# A Minibinder for a DUF2171 Domain-Containing Protein

Our target is a DUF2171 domain-containing protein from Nitrososphaeria.

Target sequence: MYKDIDWNDVIKKEAKGNNESDLGEVQEVSNGIILTQRGIGNKEIFSLPQYKVENYDGKVLTFAVSEEEAINKFMKTFHAN

Starting binder: GEEEEIERVKRFLRILLEFYRIYMEEYLRRFGGGNGGEEQQQQQDSEDDQDLAEYIAALKKASKEAAKKLAELKKKS

A model of the two together, with the target as the first chain:
């Protein structure tokens, strides 16, 4: 339930999926989409829909997605070519 | 400074539009390939198709909000 989440507070917090899978760190939030980023060189950027948010405890923003689903549906690798 | 914030919002918008473009192309590939074929009526019989449409709508909404913020930032100067 994400009703009471302070969306300004989640920026730079950890993002996790099911089973504590690592989805990186929240970079930006818009009404409807939360961007997270994992990695340094080849940046893995997740574009996660806000309706998949399950919980936020002040440190970790948790999404109701498996790591496989997050990678297959919501992730792109951004590389400076 | 103001220029740094503008650049950050531009990057965010660019990323959102990239996701939107990718998923719109996939959506059109799934439902556009049979237009004008034997059957014109396509039934939506997959939960993945509904989730795809909802996600695309969210990307569009987020992109509009980012573009609005960018325009507001440029007007501050």
């Amino acid at each position: 339930m994400y009703k009471d989440i302070d969306w300004n507070d989640v920026i730079k917090k950890e993002a996790k999926g099911n089973n504590e899978s690592d989805l990186g760190e929240v970079q930006e939030v818009s009404n409807g989409i939360i961007l997270t980023q994992r990695g340094i060189g080849n940046k893995e950027i997740f574009s996660l829909p806000q309706y998949k948010v399950e919980n936020y405890d002040g440190k970790v923003l948790t999404f109701a997605v498996s790591e496989e689903e997050a990678i297959n549906k919501f992730m792109k690798t951004f590389h400076a070519n | 400074g103001e220029e740094e914030e503008i650049e950050r919002v531009k990057r965010f918008l660019r990323i959102l539009l990239e996701f939107y473009r990718i998923y719109m192309e996939e959506y059109l590939r799934r439902f556009g390939g049979g237009n004008g074929g034997e059957e014109q009526q396509q039934q939506q019989d997959s939960e993945d198709d509904q989730d795809l449409a909802e996600y695309i709508a969210a990307l569009k909404k987020a992109s509009k909000e980012a573009a609005k913020k960018l325009a507001e930032l440029k007007k501050k100067s």

Everything said here about structure or binding comes out of a computer model; none of it has been measured at the bench.

## Leu16Glu + Tyr55Met + Ala58Phe

We begin with the starting binder as the incumbent. This mutant changes Leu16 on helix 1, and Tyr55 and Ala58 on helix 2. It is predicted to weaken binding severely, so the incumbent stays.

In the incumbent, Leu16 and Ala58 both lie against the target's Ile33. Tyr55 covers the target's Ile33, Ser47, Pro49 and Phe74, and its side chain hydrogen-bonds to Ser47, backbone included. For the mutant, the model can't settle on a trustworthy placement, so there are no new contacts to read. One likely problem is Glu16, which brings a charge to greasy Ile33, but the three mutations can't be separated.

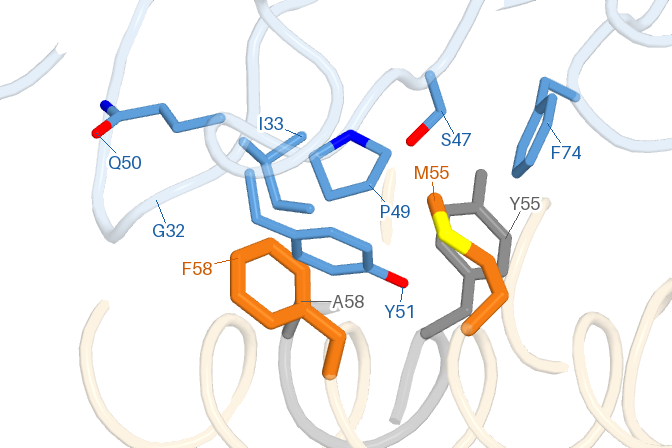
Close-up of Tyr55Met and Ala58Phe, with the old side chains in gray, the new ones in orange, and target residues including Ile33, Ser47, Pro49 and Phe74 in blue. Only one of the repeated predictions is pictured each time, with dashes for its possible hydrogen bonds; the description keeps to bonds found in a majority of the models.

## Phe12Leu + Glu18Ile + Glu54Leu

Next come two mutations on helix 1, at Phe12 and Glu18, and one on helix 2, at Glu54. Together they are predicted to be harmless: binding is about the same, and the incumbent is kept.

Phe12 sits over the target's Glu28, Val29, Ser30 and Leu35, and Leu12 holds all of these except Val29. Residue 18 still meets the target's Phe78, and residue 54 still meets its Tyr51. Leucine is smaller than phenylalanine but just as greasy, which may be why the patch around residue 12 tolerates it here.

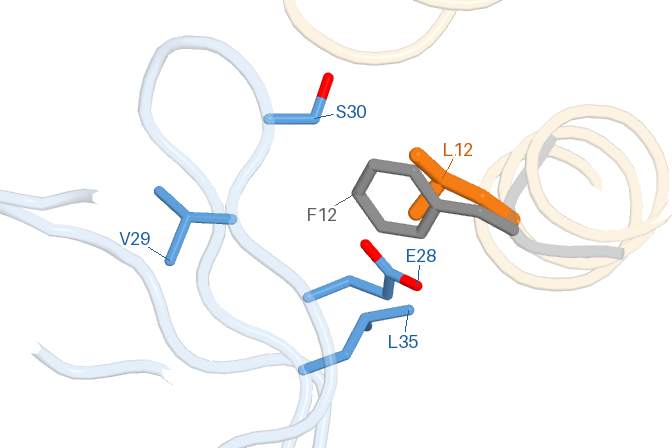
Close-up of Phe12Leu beside the target's Glu28, Val29, Ser30 and Leu35.

## Asp51Glu + Ala62Ser

Both of these mutations are on helix 2. This mutant comes out clearly ahead in the prediction and becomes the new incumbent.

Asp51 has only a fleeting contact with the target's Tyr51. Glu51 forms salt bridges with the target's Lys52 and Lys73, although the target's Glu69, of like charge, is also close. Ala62 touches the target's Ile33 and hydrogen-bonds to Ser30 through its own backbone. Ser62 stays on Ile33, and its side chain now hydrogen-bonds to Ser30 and to the backbone of Ile33.

Nearby, the binder's Glu65 gains hydrogen bonds to the target's Asn31, while Asp48 gives up its salt bridge with Lys73. A plausible reason for the gain is that both new side chains offer polar or charged partners that the old ones did not, but the credit is shared.

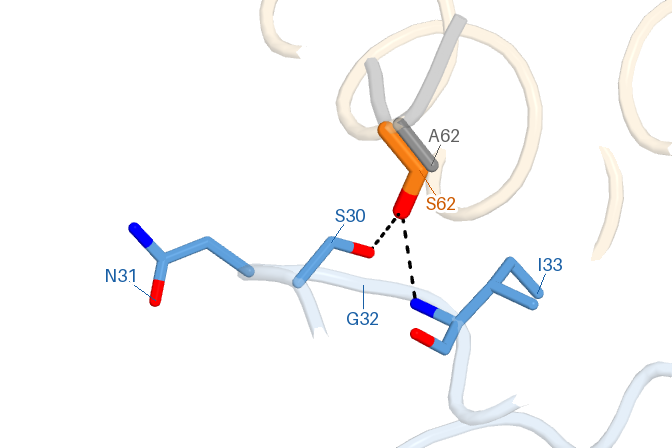
Close-up of Ala62Ser beside the target's Ser30, Asn31, Gly32 and Ile33.

## Phe12His + Glu65Gln

Here we return to Phe12 on helix 1 and add a mutation at Glu65, near the end of helix 2. The pair is predicted to diminish binding, and the incumbent holds its place.

His12 keeps the target's Glu28 and Leu35 but loses Ser30. Gln65 still touches the target's Asn31, without the hydrogen bonds that Glu65 makes to its side chain and backbone. Histidine is smaller and more polar than phenylalanine, which probably suits this patch less well, though the change at 65 may matter just as much.

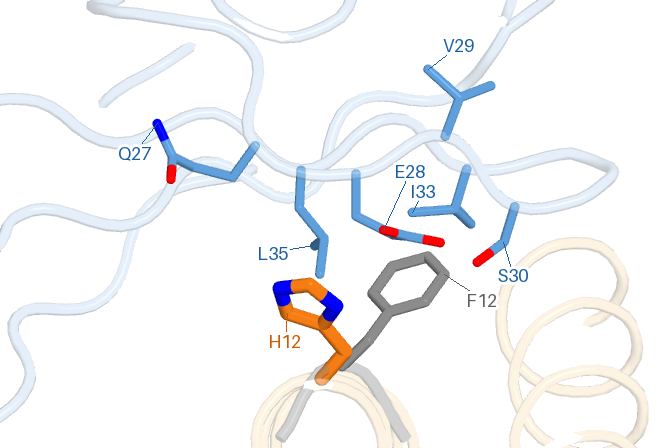
Close-up of Phe12His, with target residues including Glu28, Ser30 and Leu35.

## Tyr20Glu + Glu39Ser + Glu54Met

This mutant alters Tyr20 on helix 1, Glu39 in the loop between the helices, and Glu54 on helix 2. The prediction shows essentially no change, so none of the three is carried forward.

Residues 20 and 39 have no lasting contact with the target before or after. Residue 54 rests against the target's Tyr51 as glutamate and as methionine alike. With so little altered at the interface, a level result is unsurprising.

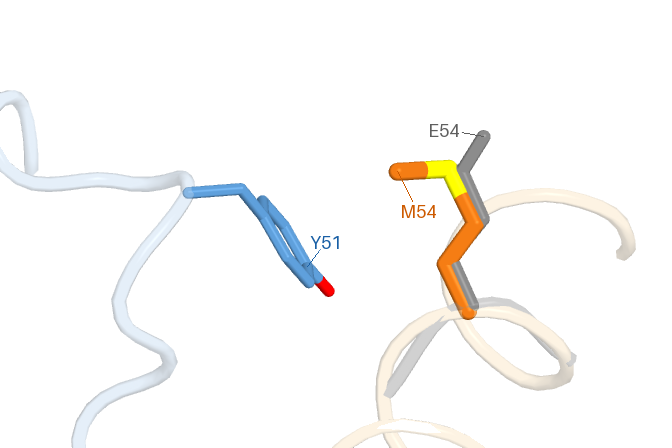
Close-up of Glu54Met beside the target's Tyr51.

## Arg11Ser + Glu18Tyr + Leu59Phe

Now two helix 1 positions, Arg11 and Glu18, change along with Leu59 on helix 2. The combination is predicted to be very harmful, and the incumbent remains.

Arg11 hydrogen-bonds to the target's Gln37, and Ser11 reaches nothing. Tyr18 actually gains surface, covering the target's Lys76 and Phe78, where Glu18 only grazes Phe78. Phe59 keeps Leu59's contact with Ile33 and adds Ser47.

Around them, Tyr55 shifts to meet the target's Leu48, and Ala58 loses Gly32. Perhaps the bulkier ring at 59 disturbs its neighbors. What we can say safely is that extra contacts do not guarantee a better prediction.

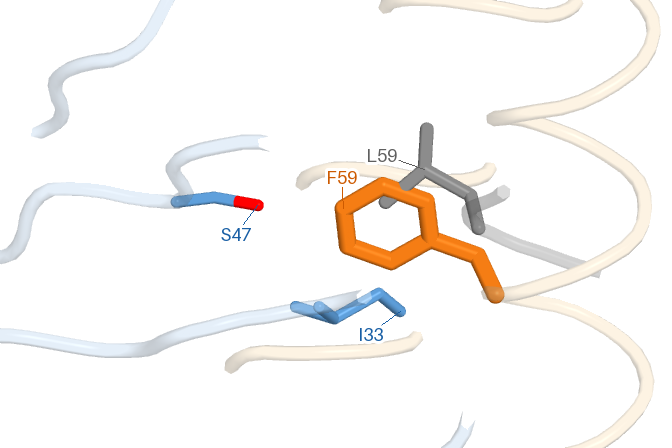
Close-up of Leu59Phe beside the target's Ile33 and Ser47.

## Glu18Lys + Leu59Lys + Lys61Asp

All three of these mutations change charge: Glu18 on helix 1, Leu59 and Lys61 on helix 2. The mutant falls far behind in the prediction and is dropped.

In the incumbent, Leu59 nestles against the target's Ile33, Lys61 lies along Asn31, and Glu18 has a passing contact with Phe78. The mutant gets no reliable placement, so its own contacts remain unknown. Lys59 is the easiest to suspect, since it sets a charged group where a greasy one meets isoleucine.

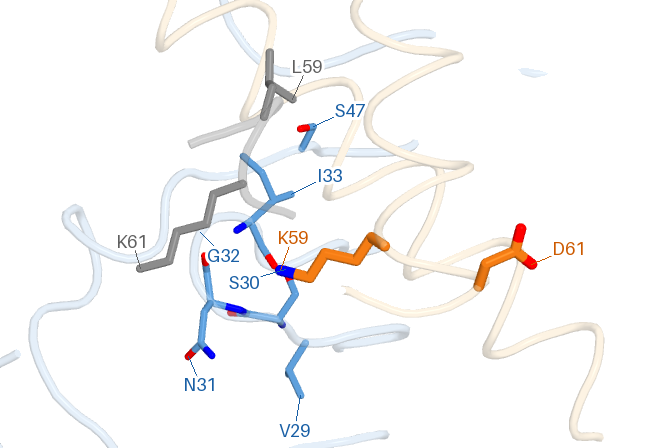
Close-up of Leu59Lys and Lys61Asp, laid onto the earlier design's pose, with target residues including Asn31, Ile33 and Ser47.

## Phe19Ser + Tyr23Trp + Tyr55Trp

Three aromatic residues change here: Phe19 and Tyr23 on helix 1, and Tyr55 on helix 2. Binding is predicted to weaken drastically, and the incumbent stands.

Phe19 covers the target's Ser47, Phe74, Met75 and Lys76. The side chain of Tyr23 hydrogen-bonds to the backbone of Lys73. Tyr55 combines greasy contact with Ile33, Pro49 and Phe74 with hydrogen bonds to Ser47. Once more the model offers no dependable pose for the mutant. Serine is probably too small and too polar to replace Phe19, but the tryptophans may contribute as well.

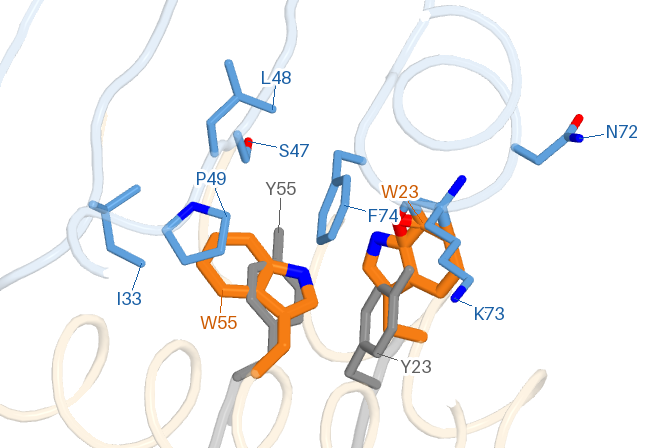
Close-up of Tyr55Trp and Tyr23Trp, with target residues including Ile33, Ser47, Lys73 and Phe74.

## Glu2Leu + Glu54Met + Lys69Arg

This mutant changes Glu2 at the start of helix 1, and Glu54 and Lys69 on helix 2. It is predicted to strengthen binding, a plain gain, and all three mutations enter the incumbent.

The contacts don't tell us why. Residues 2 and 69 have no steady contact with the target in either version, and Met54 sits on the target's Tyr51 just as Glu54 does. The one difference nearby is that the unchanged Glu18 now also lies against the target's Lys76. Since Glu54Met sat in a level mutant earlier, it is hard to give it the credit.

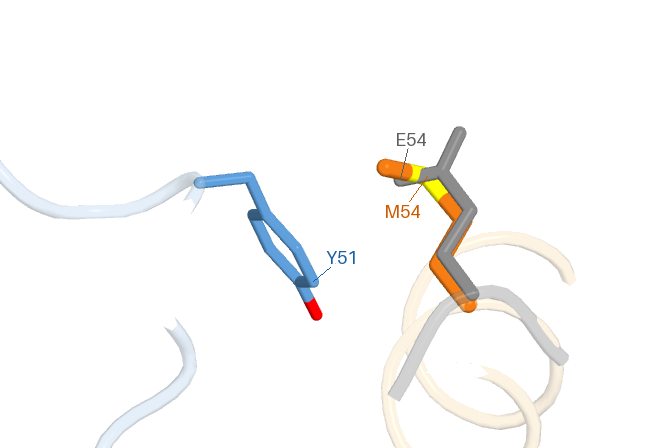
Close-up of Glu54Met beside the target's Tyr51.

## Phe12Met + Glu18Asn + Ile22Leu

All three mutations fall on helix 1. The mutant comes out behind in the prediction, so the incumbent is unchanged.

Met12 keeps the target's Glu28 and Leu35 but loses Ser30. Glu18 has both contact and a salt bridge with the target's Lys76, and Asn18 retains only the contact. Ile22 also touches Lys76, while Leu22 does not. Asparagine carries no charge, so the lost salt bridge is one reasonable explanation among several.

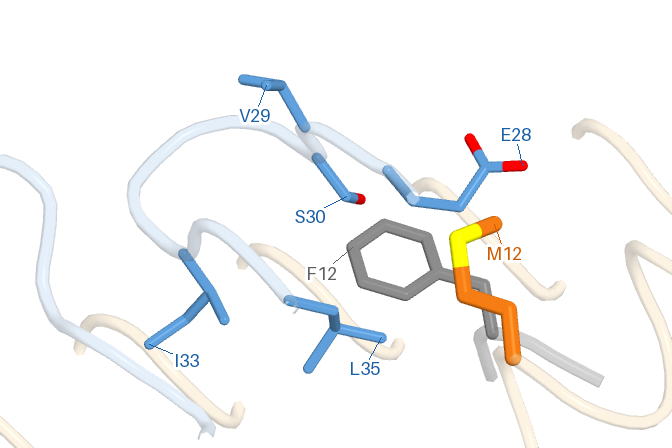
Close-up of Phe12Met, with target residues including Glu28, Ser30 and Leu35.

## Ile15Met + Ala58Val + Glu65Asp

We change Ile15 on helix 1, and Ala58 and Glu65 on helix 2. This proves highly damaging in the prediction, and the incumbent survives.

Met15 keeps all of Ile15's partners on the target: Leu35, Ile45 and Phe78. Val58 adds Ile33 and Tyr51 to Ala58's contact with Gly32. Asp65 still hydrogen-bonds to the side chain of Asn31 but no longer to its backbone.

Elsewhere, Tyr55 loses Ile33, Lys61 loses Asn31, and Ser62 loses its hydrogen bond to Ser30. Valine is larger than alanine and may crowd this part of helix 2, though the shorter acid at 65 is also a suspect.

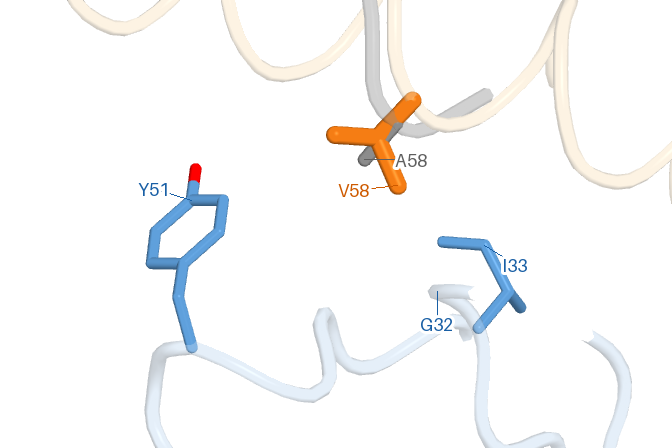
Close-up of Ala58Val beside the target's Gly32, Ile33 and Tyr51.

## Glu5Asp + Ile22Asp + Ala66Val

Glu5 and Ile22 are on helix 1, and Ala66 is on helix 2. The trio is predicted to boost binding, again a plain gain, and it becomes the new incumbent.

Asp22 keeps Ile22's contact with the target's Lys76 and adds a salt bridge. Residue 5 meets nothing on the target in either form, and Val66 only skims Ser30. Among the neighbors, Phe12 reaches Val29, and the backbones of Ser62 and the target's Asn31 now hydrogen-bond. Opposite charges at 22 and Lys76 offer the clearest reason, although the mutations were never separated.

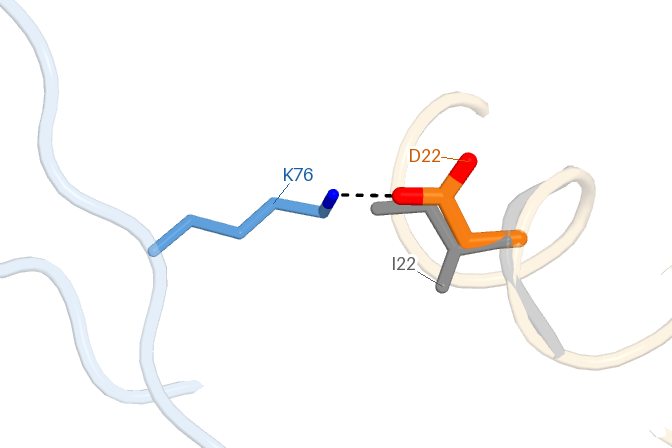
Close-up of Ile22Asp beside the target's Lys76.

## Phe12His + Asn35Gln + Lys61Ser

Histidine returns at position 12 on helix 1, joined by Asn35Gln in the loop and Lys61Ser on helix 2. The mutant is predicted to bind far more weakly, and the incumbent is retained.

Phe12 now spans the target's Glu28, Val29, Ser30 and Leu35. Lys61 lies against Asn31, and Asn35 touches nothing. The model gives no pose worth trusting for the mutant. A smaller, more polar ring at 12 is again a likely weakness, and the loss of Lys61 could add to it.

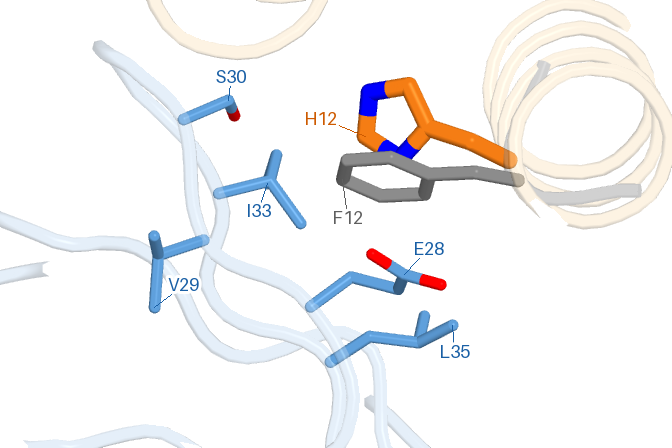
Close-up of Phe12His, laid onto the earlier design's pose, with target residues including Glu28, Val29, Ser30 and Leu35.

## Tyr23Asn + Leu59Phe

One mutation sits on each helix: Tyr23 on helix 1 and Leu59 on helix 2. Together they are predicted to be severely harmful, and neither is kept.

Tyr23 hydrogen-bonds through its side chain to the backbone of the target's Lys73, and Leu59 sits against Ile33. The mutant's placement is too uncertain to show what replaces these contacts. Asparagine is polar but much smaller than tyrosine, so it may fail to reach Lys73. Phe59, meanwhile, now appears in a second mutant that does badly.

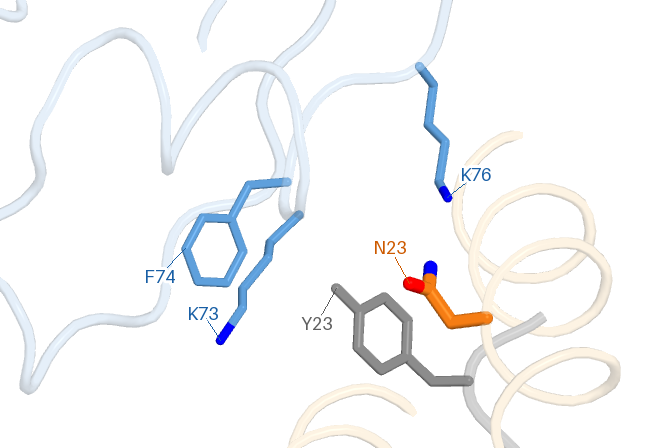
Close-up of Tyr23Asn beside the target's Lys73, Phe74 and Lys76.

## Tyr23Ile + Met54Phe + Glu65Leu

Tyr23 on helix 1 changes again, with Met54 and Glu65 on helix 2. The prediction puts this mutant far behind, and the incumbent carries on.

Ile23 has no steady contact with the target, so the hydrogen bond to Lys73's backbone is gone. Phe54 stays on the target's Tyr51. Leu65 still touches Asn31 but loses Ser30 and every hydrogen bond Glu65 makes. The side chains of isoleucine and leucine can't hydrogen-bond at all, which plausibly accounts for much of the drop.

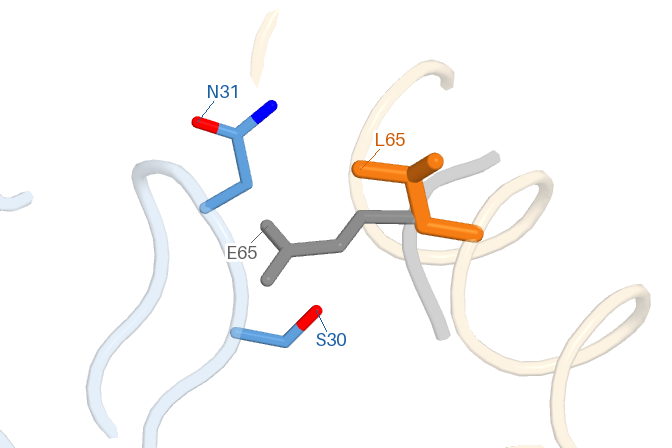
Close-up of Glu65Leu beside the target's Ser30 and Asn31.

## Leu16Phe + Asp22Asn + Glu65Gln

Leu16 and Asp22 change on helix 1, and Glu65 on helix 2. Binding is predicted to suffer badly, and the incumbent stays put.

Phe16 spreads from the target's Ile33 onto Glu28, Ser30 and Leu35. Meanwhile, the binder's Arg8 loses its contact and salt bridge with Glu28. Asn22 still touches Lys76 but has no salt bridge, and Gln65 loses its hydrogen bond to Asn31's backbone. The larger ring at 16 may displace its neighbors, but the two lost charges could be equally costly.

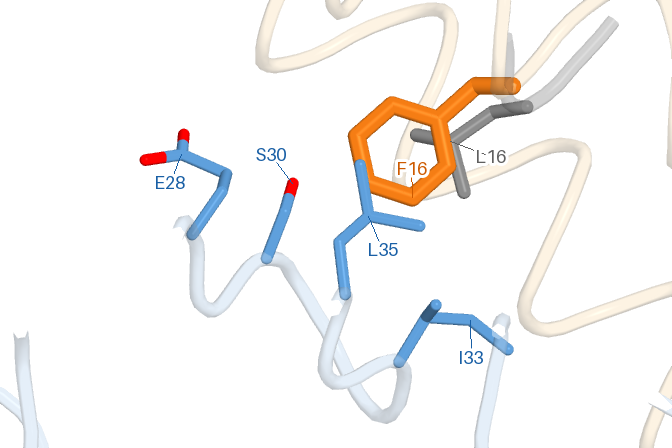
Close-up of Leu16Phe beside the target's Glu28, Ser30, Ile33 and Leu35.

## Phe12Glu + Met54Phe + Ser62Leu

Phe12 is on helix 1, Met54 and Ser62 on helix 2. This mutant is predicted to be profoundly harmful, and the incumbent is untouched.

Ser62 hydrogen-bonds to the target's Ser30, pairs backbone to backbone with Asn31, and touches Ile33. Phe12 covers its usual patch, and Met54 sits on Tyr51. No trustworthy pose emerges for the mutant. Glu12 would swap a greasy ring for a negative charge close to the target's own Glu28, which is a likely source of trouble.

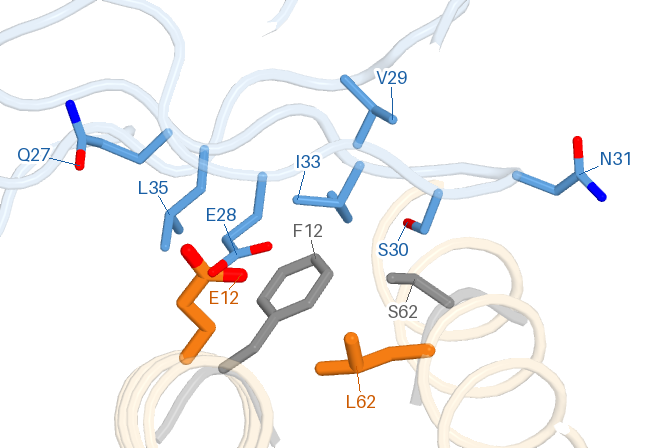
Close-up of Phe12Glu and Ser62Leu, laid onto the earlier design's pose, with target residues including Glu28, Ser30, Asn31 and Ile33.

## Phe19Ile + Tyr23Phe + Ala58Met

Phe19 and Tyr23 change on helix 1, and Ala58 on helix 2. The mutant comes out far behind in the prediction and is set aside.

Ile19 keeps the target's Ser47 and Lys76 and gains Phe78, but loses Phe74 and Met75. Phe23 rests on Lys73 and Lys76 without the hydrogen bond. Met58 reaches well beyond Gly32, to Ile33, Pro49 and Tyr51. At the same time, Arg8, Arg11 and Leu16 each lose a contact. Phenylalanine lacks tyrosine's hydroxyl, which explains the missing hydrogen bond, if not necessarily the whole fall.

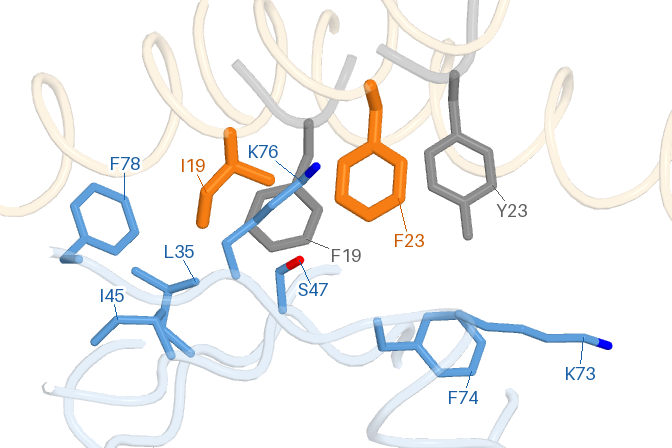
Close-up of Phe19Ile and Tyr23Phe, with target residues including Ser47, Lys73, Phe74, Lys76 and Phe78.

## The Best Design

The overall best is the incumbent that took in Glu5Asp + Ile22Asp + Ala66Val, on top of Asp51Glu + Ala62Ser and Glu2Leu + Glu54Met + Lys69Arg. It is predicted to bind far more strongly than the starting binder.

Best design: GLEEDIERVKRFLRILLEFYRDYMEEYLRRFGGGNGGEEQQQQQDSEDDQELAMYIAALKKSSKEVAKRLAELKKKS

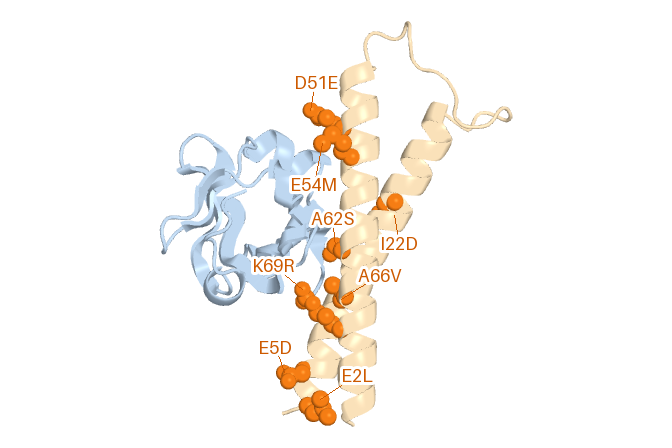
The whole final complex, with the target in pale blue, the binder in pale orange, and the side chains that differ from the start as orange spheres.

## What This Target Wants from a Binder

Every mutant here combines mutations, so these lessons are leanings, not proofs.

The predictions favor a greasy core facing the target's Ile33, Leu35 and Phe74. Leucine is favored at 16 and 59, where both a charge and a larger ring appear only in mutants that fall far behind. Phenylalanine is favored at 19. At 12 it is also the safest choice: leucine is tolerated in one mutant, while histidine, methionine and glutamate all appear in weaker ones.

Tyrosine is favored at 23 and 55, where it can hydrogen-bond to the backbones of Lys73 and Ser47. No substitute tried at either position escapes a large predicted loss. Position 58 seems to want something small, since valine, methionine and phenylalanine all coincide with large losses, even when they add contacts.

Around this core, the predictions favor well-placed polar and charged groups: aspartate at 22 for Lys76, glutamate at 51 for the nearby lysines, serine at 62 for Ser30, and glutamate at 65 for Asn31. Even the close relatives asparagine at 22, and glutamine or aspartate at 65, appear only in weaker mutants. Position 54 is more forgiving, with glutamate, leucine and methionine all acceptable against Tyr51.

What to avoid, then, is charge against Ile33, bulk at 58, and the loss of a hydrogen bond or salt bridge in exchange for mere extra surface.